The target is the RamA protein of Enterobacterales: MKKEIIDDLITWINSDLTRPLKIKDVARKAGYSKWHLQRVFYNITNQKLGNYIRERRLAQAANDLKCTDDRIIDISMKYGYDSQQSFSRVFVRRYQITPLSYRRMGRTANNQCINAHNV

The starting binder is a nanobody (VHH): QVQLVESGGGVVQPGRSLRLSCAASGFNINYATEGWYRQAPGKQRELVASIYDVGGITYYADSVKGRFTISRDNSKNTMYLQMNSLKPEDTAVYYCAKKTPGFGSSRSYVWGQGTQVTVSS

The predicted pose of the binder on its target:
């Protein structure tokens, strides 16, 4: 039962990473308090729910950098960052290169582009 | 198109091993919740093993724990089920499945075509 709800949540999160994900609304839909959902998520996945969402959004942004010509500022806003500067800082911390450099490196493998929104 | 194609089934003697493959297309298996199910004649389809997208954490039905291992190779977009120490009770059609968005009664899956595993002397 708890595993099934967490599987439903993970699938739902990945189906649209651009939507506002308010944890208390998600928890209400699953029949849990915000605190209980986060604890159950951690117990099953060994990862904090907020960290999971942030990592998934960043990974999808990296995919958009490789697979689209969208401007970097538009990609940053798409995944909920306040500015291109804040996005770039988080991106460099995670990937060790700038979003622009990441885009340039990924252009030679464009046929690996898979739309994660089709989960 | 989201597709799942199973392979690797066959007829084997008790105590032997088989490895099933589930080739996925149209989605990235690294970010999906996937599993292996089986259905024996006259029985309901049951979950055998699943793998979470987070940390590679796995789940196994009690009947297969210690004998079966689920894994995936993200570079080949393929999920596997290693089945060791096979028993006649493992005889079934094996399916791979990908969970689709939905909660509770709205929960749904995309299924592969199935591959037959028969364990007999």
């Amino acid at each position: 039962m708890k595993k099934e709800i967490i599987d439903d949540l993970i699938t739902w999160i990945n189906s649209d990473l651009t939507r506002p994900l308010k944890i208390k609304d998600v928890a209400r839909k699953a029949g849990y308090s915000k605190w209980h959902l986060q604890r159950v998520f951690y117990n099953i996945t060994n990862q904090k729910l907020g960290n999971y969402i942030r990592e998934r959004r960043l990974a999808q942004a990296a995919n958009d950098l490789k697979c689209t010509d969208d401007r970097i500022i538009d990609i940053s806003m798409k995944y909920g960052y306040d500015s291109q500067q804040s996005f770039s800082r988080v991106f460099v911390r995670r990937y060790q290169i700038t979003p622009l450099s990441y885009r340039r490196m990924g252009r030679t493998a464009n046929n690996q582009c898979i739309n994660a929104h089709n989960v | 198109q989201v597709q799942l194609v199973e392979s690797g089934g066959g007829v084997v003697q008790p105590g032997r091993s088989l490895r099933l493959s589930c080739a996925a297309s149209g989605f990235n298996i690294n970010y999906a919740t996937e599993g292996w199910y089986r259905q024996a004649p006259g029985k309901q389809r049951e979950l055998v093993a699943s793998i979470y997208d987070v940390g590679g954490i796995t789940y196994y039905a009690d009947s297969v724990k210690g004998r079966f291992t689920i894994s995936r190779d993200n570079s080949k977009n393929t999920m596997y089920l290693q089945m060791n120490s096979l028993k006649p009770e493992d005889t079934a059609v094996y399916y791979c499945a990908k969970k689709t968005p939905g909660f509770g009664s709205s929960r749904s899956y995309v299924w592969g075509q199935g591959t037959q595993v028969t364990v007999s002397s």

The site is mostly helical. It includes an acidic patch (RamA Glu4, Asp7 and Asp8), a more hydrophobic surface at RamA Leu9 and Trp12, and the region from RamA Ile44 to Arg56. The nanobody's CDR3 covers the first two, while CDR2 spans from RamA Lys3 to the third. Numbering is sequential along each chain and follows no antibody scheme. All structures and binding outcomes here are computed predictions; none has been measured. Each mutant is compared with the working design, the best variant up to that point.

The swap p.Thr100Glu, in CDR3, is predicted to improve binding and is kept. Both side chains only graze RamA Thr11, so direct contact does not explain the gain. Elsewhere, binder Tyr31 reaches RamA Val119 and framework Leu47 meets RamA Lys3, while binder Thr33, Tyr52 and Val54 each give up some packing.

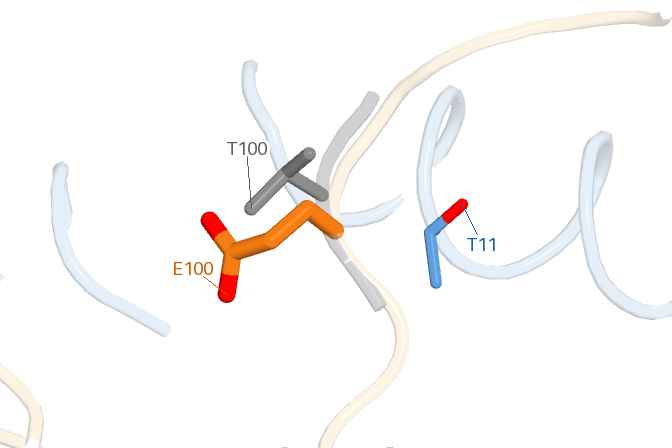
The swap p.Thr100Glu beside RamA Thr11, with the old side chain gray, the new one orange and target residues blue. Only one of the repeated predictions is pictured each time, with dashes for its possible hydrogen bonds; the text goes by what most predictions agree on, which may be fewer bonds.

With p.Glu34Met, in CDR1, predicted affinity rises, and the mutant becomes the working design. Neither residue makes lasting contact with the target, though binder Tyr59 now rests against RamA Ile44 and binder Arg107 against RamA Asp8. The benefit is probably indirect, perhaps through the nanobody's own packing.

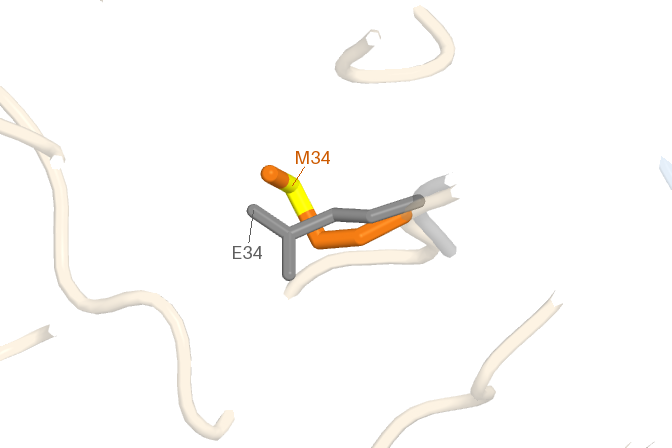
The swap p.Glu34Met, with no target residue near enough to draw.

The CDR2 mutant p.Ile57Leu ranks far lower and is dropped. Isoleucine lies against RamA Thr45 and Gln47, whereas leucine keeps only Thr45. Hydrogen bonds from binder Ser50 to RamA Lys3 and from binder Lys99 to RamA Thr11 also disappear, suggesting that moving a side-chain branch can shift how the nanobody sits.

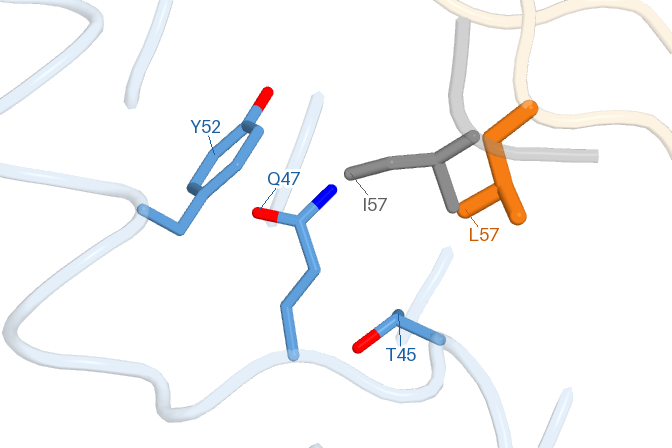
The swap p.Ile57Leu with RamA Thr45, Gln47 and Tyr52.

Combining p.Gly104Gln and p.Arg107Leu in CDR3 makes the nanobody much less likely to bind, by the model, and neither is kept. The glycine backbone hydrogen-bonds to RamA Asp8, and the arginine forms salt bridges with RamA Glu4 and Asp8. The mutant cannot be placed reliably. Lost positive charge, lost backbone freedom or both could be responsible.

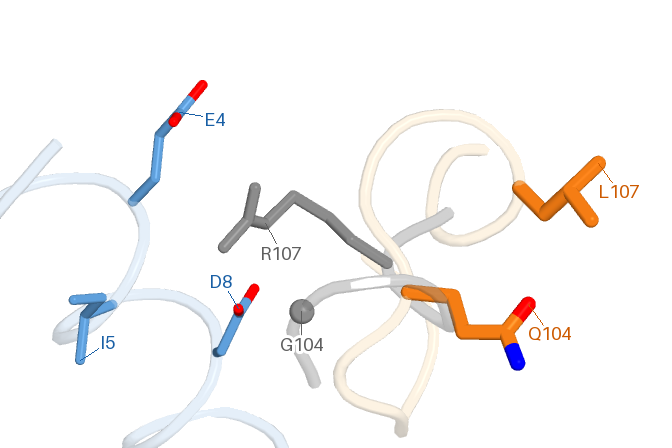
The swaps p.Gly104Gln and p.Arg107Leu, overlaid on the working design's pose, with RamA Glu4, Ile5 and Asp8.

Predicted affinity falls steeply with p.Lys99Tyr, also in CDR3, so lysine stays. It packs along RamA Asp7, pairs with the charge of Asp8 and hydrogen-bonds to Thr11. Tyrosine yields no dependable binding geometry, plausibly because a bulky neutral ring is a poor substitute for a flexible cation on this acidic surface.

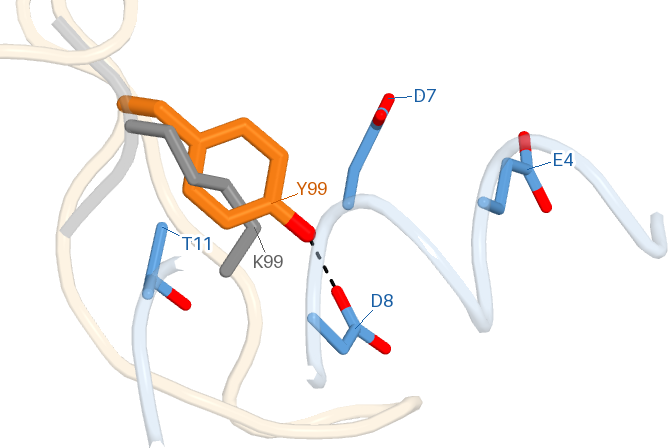
The swap p.Lys99Tyr with RamA Glu4, Asp7, Asp8 and Thr11.

The CDR2 double mutant p.Tyr52Trp, p.Thr58Val is predicted to bind far worse and is set aside. Binder Tyr52 hydrogen-bonds to RamA Lys3 and Asp7 and leans on RamA Ile10, while binder Thr58 only brushes RamA Ile44. The mutant's placement is uncertain. Loss of the tyrosine hydroxyl is a plausible cause, but neither swap is tested alone.

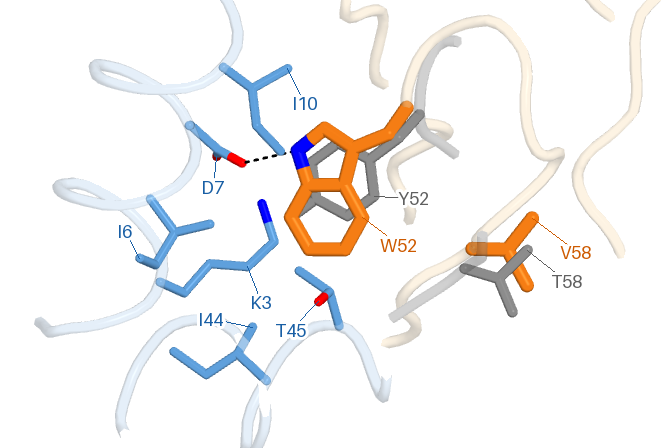
The swaps p.Tyr52Trp and p.Thr58Val near RamA Lys3, Asp7, Ile10 and Ile44.

The CDR3 swap p.Lys99Gln is predicted to impair binding and is not adopted. Glutamine still touches RamA Asp7, but a hydrogen bond replaces the salt bridge to Asp8, and contact with Thr11 is lost. A neutral polar side chain appears to do only part of lysine's job.

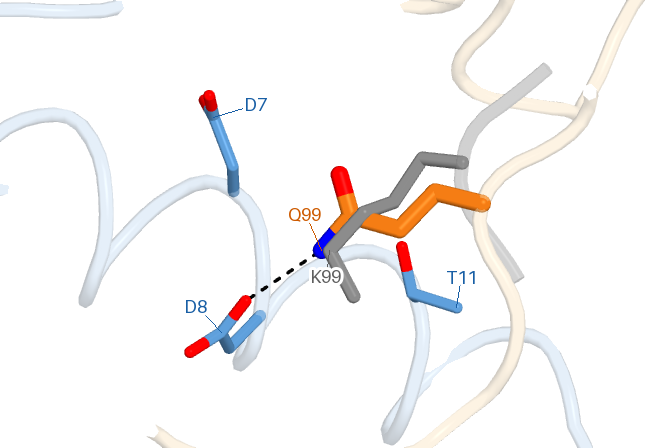
The swap p.Lys99Gln with RamA Asp7, Asp8 and Thr11.

A mutant carrying p.Gly55Thr and p.Ile57Ser in CDR2 ranks higher and becomes the working design. Where glycine has no stable contact, threonine packs against RamA Gln47 and hydrogen-bonds to it. Serine trades isoleucine's packing at RamA Thr45 for a hydrogen bond to that residue's backbone, and also bonds to Gln47. This polar network may explain the gain, which belongs to the pair.

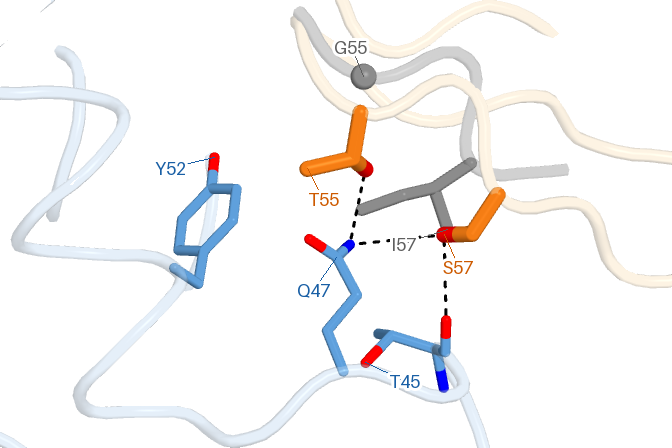
The swaps p.Gly55Thr and p.Ile57Ser with RamA Thr45, Gln47 and Tyr52.

By the model, the CDR2 mutant p.Asp53Arg is far less likely to bind, and it is discarded. Aspartate hydrogen-bonds to RamA Asn14 and Tyr52 and forms a salt bridge with RamA Arg56. With arginine no convincing complex emerges, probably because a long cation fits poorly where a short anion meets these partners.

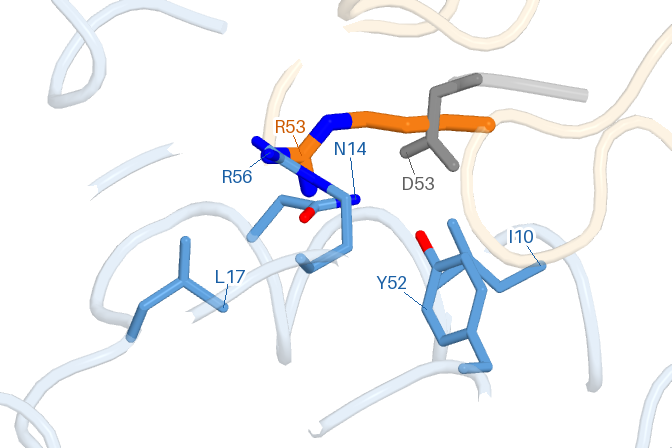
The swap p.Asp53Arg, overlaid on the working design's pose, near RamA Asn14, Tyr52 and Arg56.

Predicted affinity rises when p.Ser57Ile and p.Tyr59Phe are made together in CDR2, and both carry forward. The returning isoleucine gives up serine's hydrogen bonds to lie across RamA Thr45, Gln47 and Tyr52, while binder Thr55 leaves RamA Gln47 for Arg56. Phenylalanine keeps tyrosine's contacts with RamA Lys3 and Ile44, so that hydroxyl seems dispensable. The two contributions cannot be separated.

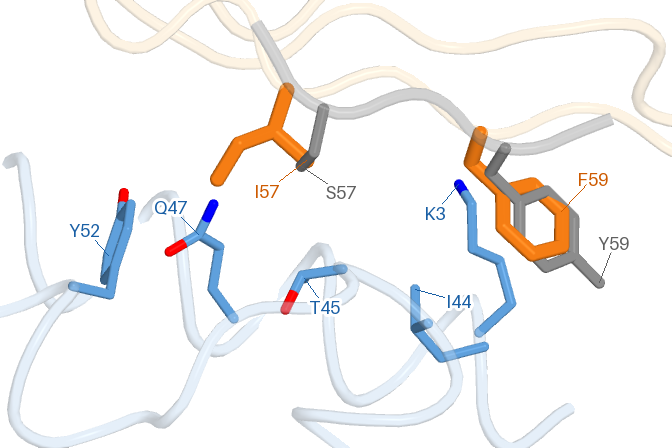
The swaps p.Ser57Ile and p.Tyr59Phe with RamA Lys3, Ile44, Thr45, Gln47 and Tyr52.

Pairing p.Asn28Ala in CDR1 with p.Thr55Tyr in CDR2 is predicted to impair binding severely, and the working design stands. Alanine loses asparagine's glancing contact with RamA Ile114. Threonine sits against RamA Tyr52 and Arg56, whereas tyrosine meets Glu55 and Arg56 and hydrogen-bonds to the Glu55 backbone. Binder Asp53 meanwhile loses its bond to RamA Asn14. The larger ring may displace the loop, although its effect is not isolated.

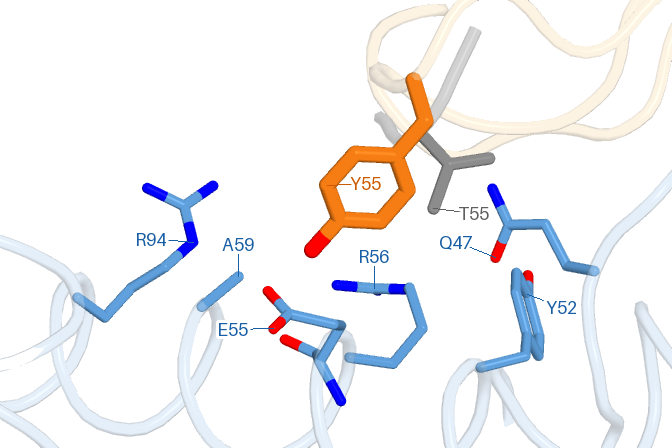
The swap p.Thr55Tyr near RamA Tyr52, Glu55 and Arg56.

The CDR3 mutant p.Phe103His ranks much lower and is dropped. Phenylalanine nestles among RamA Asp8, Leu9, Trp12 and Lys29, while the histidine mutant has no well-defined position on the target. A smaller, more polar ring presumably suits the leucine and tryptophan surface poorly.

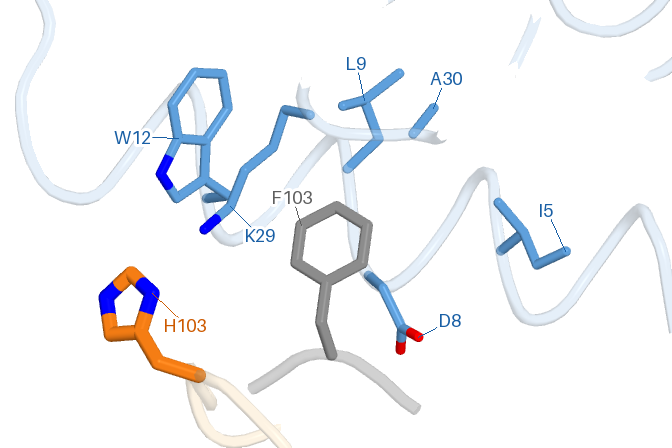
The swap p.Phe103His, overlaid on the working design's pose, near RamA Asp8, Leu9, Trp12 and Lys29.

With the neighboring swap p.Gly102Lys, the nanobody is predicted to bind far worse, so glycine is retained. Glycine only skims RamA Asp8 and Thr11, and these contacts do not explain why the mutant cannot be placed with confidence. The loop may need glycine's flexibility to present binder Phe103.

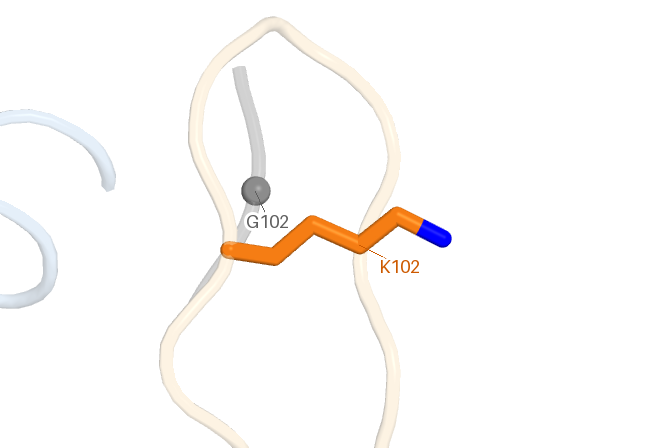
The swap p.Gly102Lys, with no target residue within drawing range.

Predicted affinity falls for the CDR3 pair p.Lys99Tyr and p.Glu100Leu, and neither is adopted. Tyrosine keeps contact with RamA Asp7 but loses Thr11 and the salt bridge to Asp8. Leucine, like glutamate, hardly reaches RamA Thr11. The penalty is milder than for p.Lys99Tyr alone, but the working design has since changed, so leucine cannot be credited.

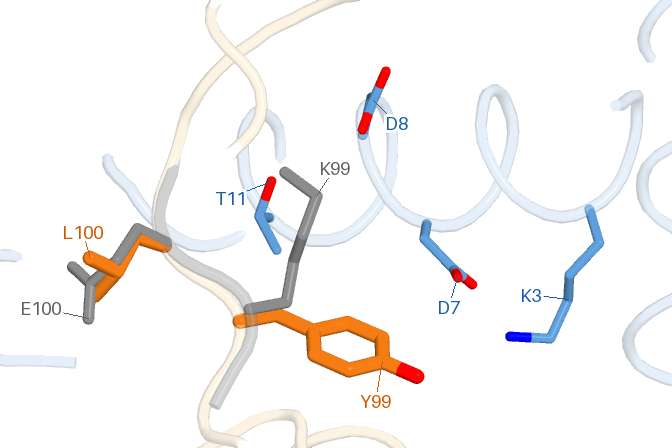
The swaps p.Lys99Tyr and p.Glu100Leu with RamA Lys3, Asp7, Asp8 and Thr11.

The CDR2 swap p.Asp53Tyr leaves the nanobody much less likely to bind, by the model, and is not kept. Tyrosine touches RamA Asn14, Arg56 and Val119 but lacks aspartate's hydrogen bonds to RamA Asn14 and Tyr52. Binder Thr55 and Ile57 also lose some packing. As with arginine, added bulk seems unable to replace a short hydrogen-bond acceptor.

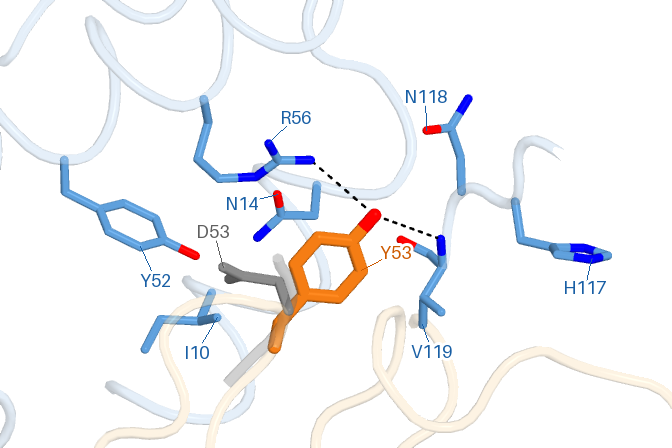
The swap p.Asp53Tyr near RamA Asn14, Tyr52, Arg56 and Val119.

The mutant p.Phe59Glu, in CDR2, ranks far lower and is set aside. The phenyl ring rests on RamA Lys3 and Ile44, whereas glutamate gives no trustworthy complex. Although a carboxylate could in principle pair with that lysine, the position appears to need the broad packing surface that phenylalanine and tyrosine share.

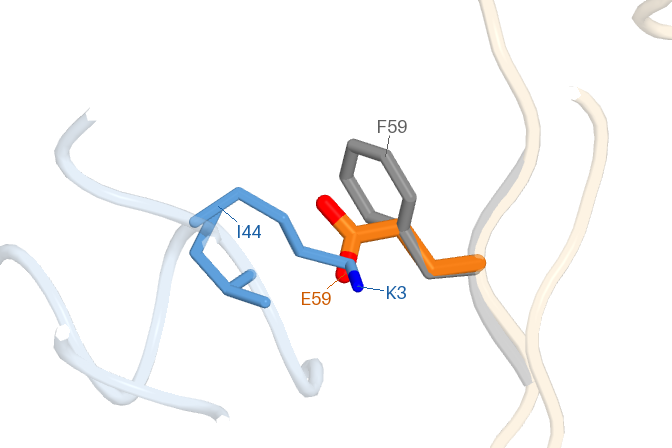
The swap p.Phe59Glu, overlaid on the working design's pose, with RamA Lys3 and Ile44.

The highest-ranked design carries p.Glu34Met, p.Gly55Thr, p.Tyr59Phe and p.Thr100Glu, with position 57 back at its starting isoleucine. It is predicted to bind far better than the start, and its interface is modelled with confidence.

Its sequence is: QVQLVESGGGVVQPGRSLRLSCAASGFNINYATMGWYRQAPGKQRELVASIYDVTGITFYADSVKGRFTISRDNSKNTMYLQMNSLKPEDTAVYYCAKKEPGFGSSRSYVWGQGTQVTVSS

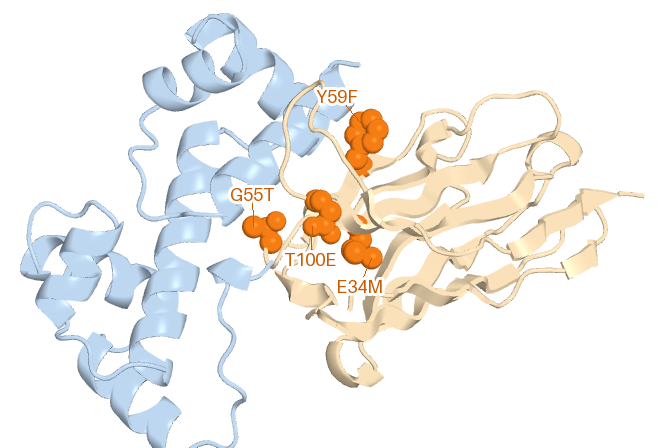
The final complex, with RamA pale blue, the nanobody pale orange and side chains that differ from the start as orange spheres.

The predictions favor a CDR3 that meets RamA's acidic patch with positive charge at binder Lys99 and Arg107. They also favor a hydrophobic ring at binder Phe103, flanked by glycines, against RamA Leu9 and Trp12. In CDR2, they favor hydrogen bonds from binder Tyr52 and Asp53, compact β-branched side chains at Thr55 and Ile57, and an aromatic ring at position 59. Binder Met34 and Glu100 are preferred despite little or no direct contact. The evidence for binder positions 52, 55, 104 and 107 comes only from paired swaps and is less certain.

The changes to avoid in the binder, by the model, are neutral residues at 99, bulky ones at 53 and probably 55, leucine at 57, glutamate at 59, lysine at 102 and histidine at 103. A complementary charge seems to help only where it reaches its partner without sacrificing packing or loop shape.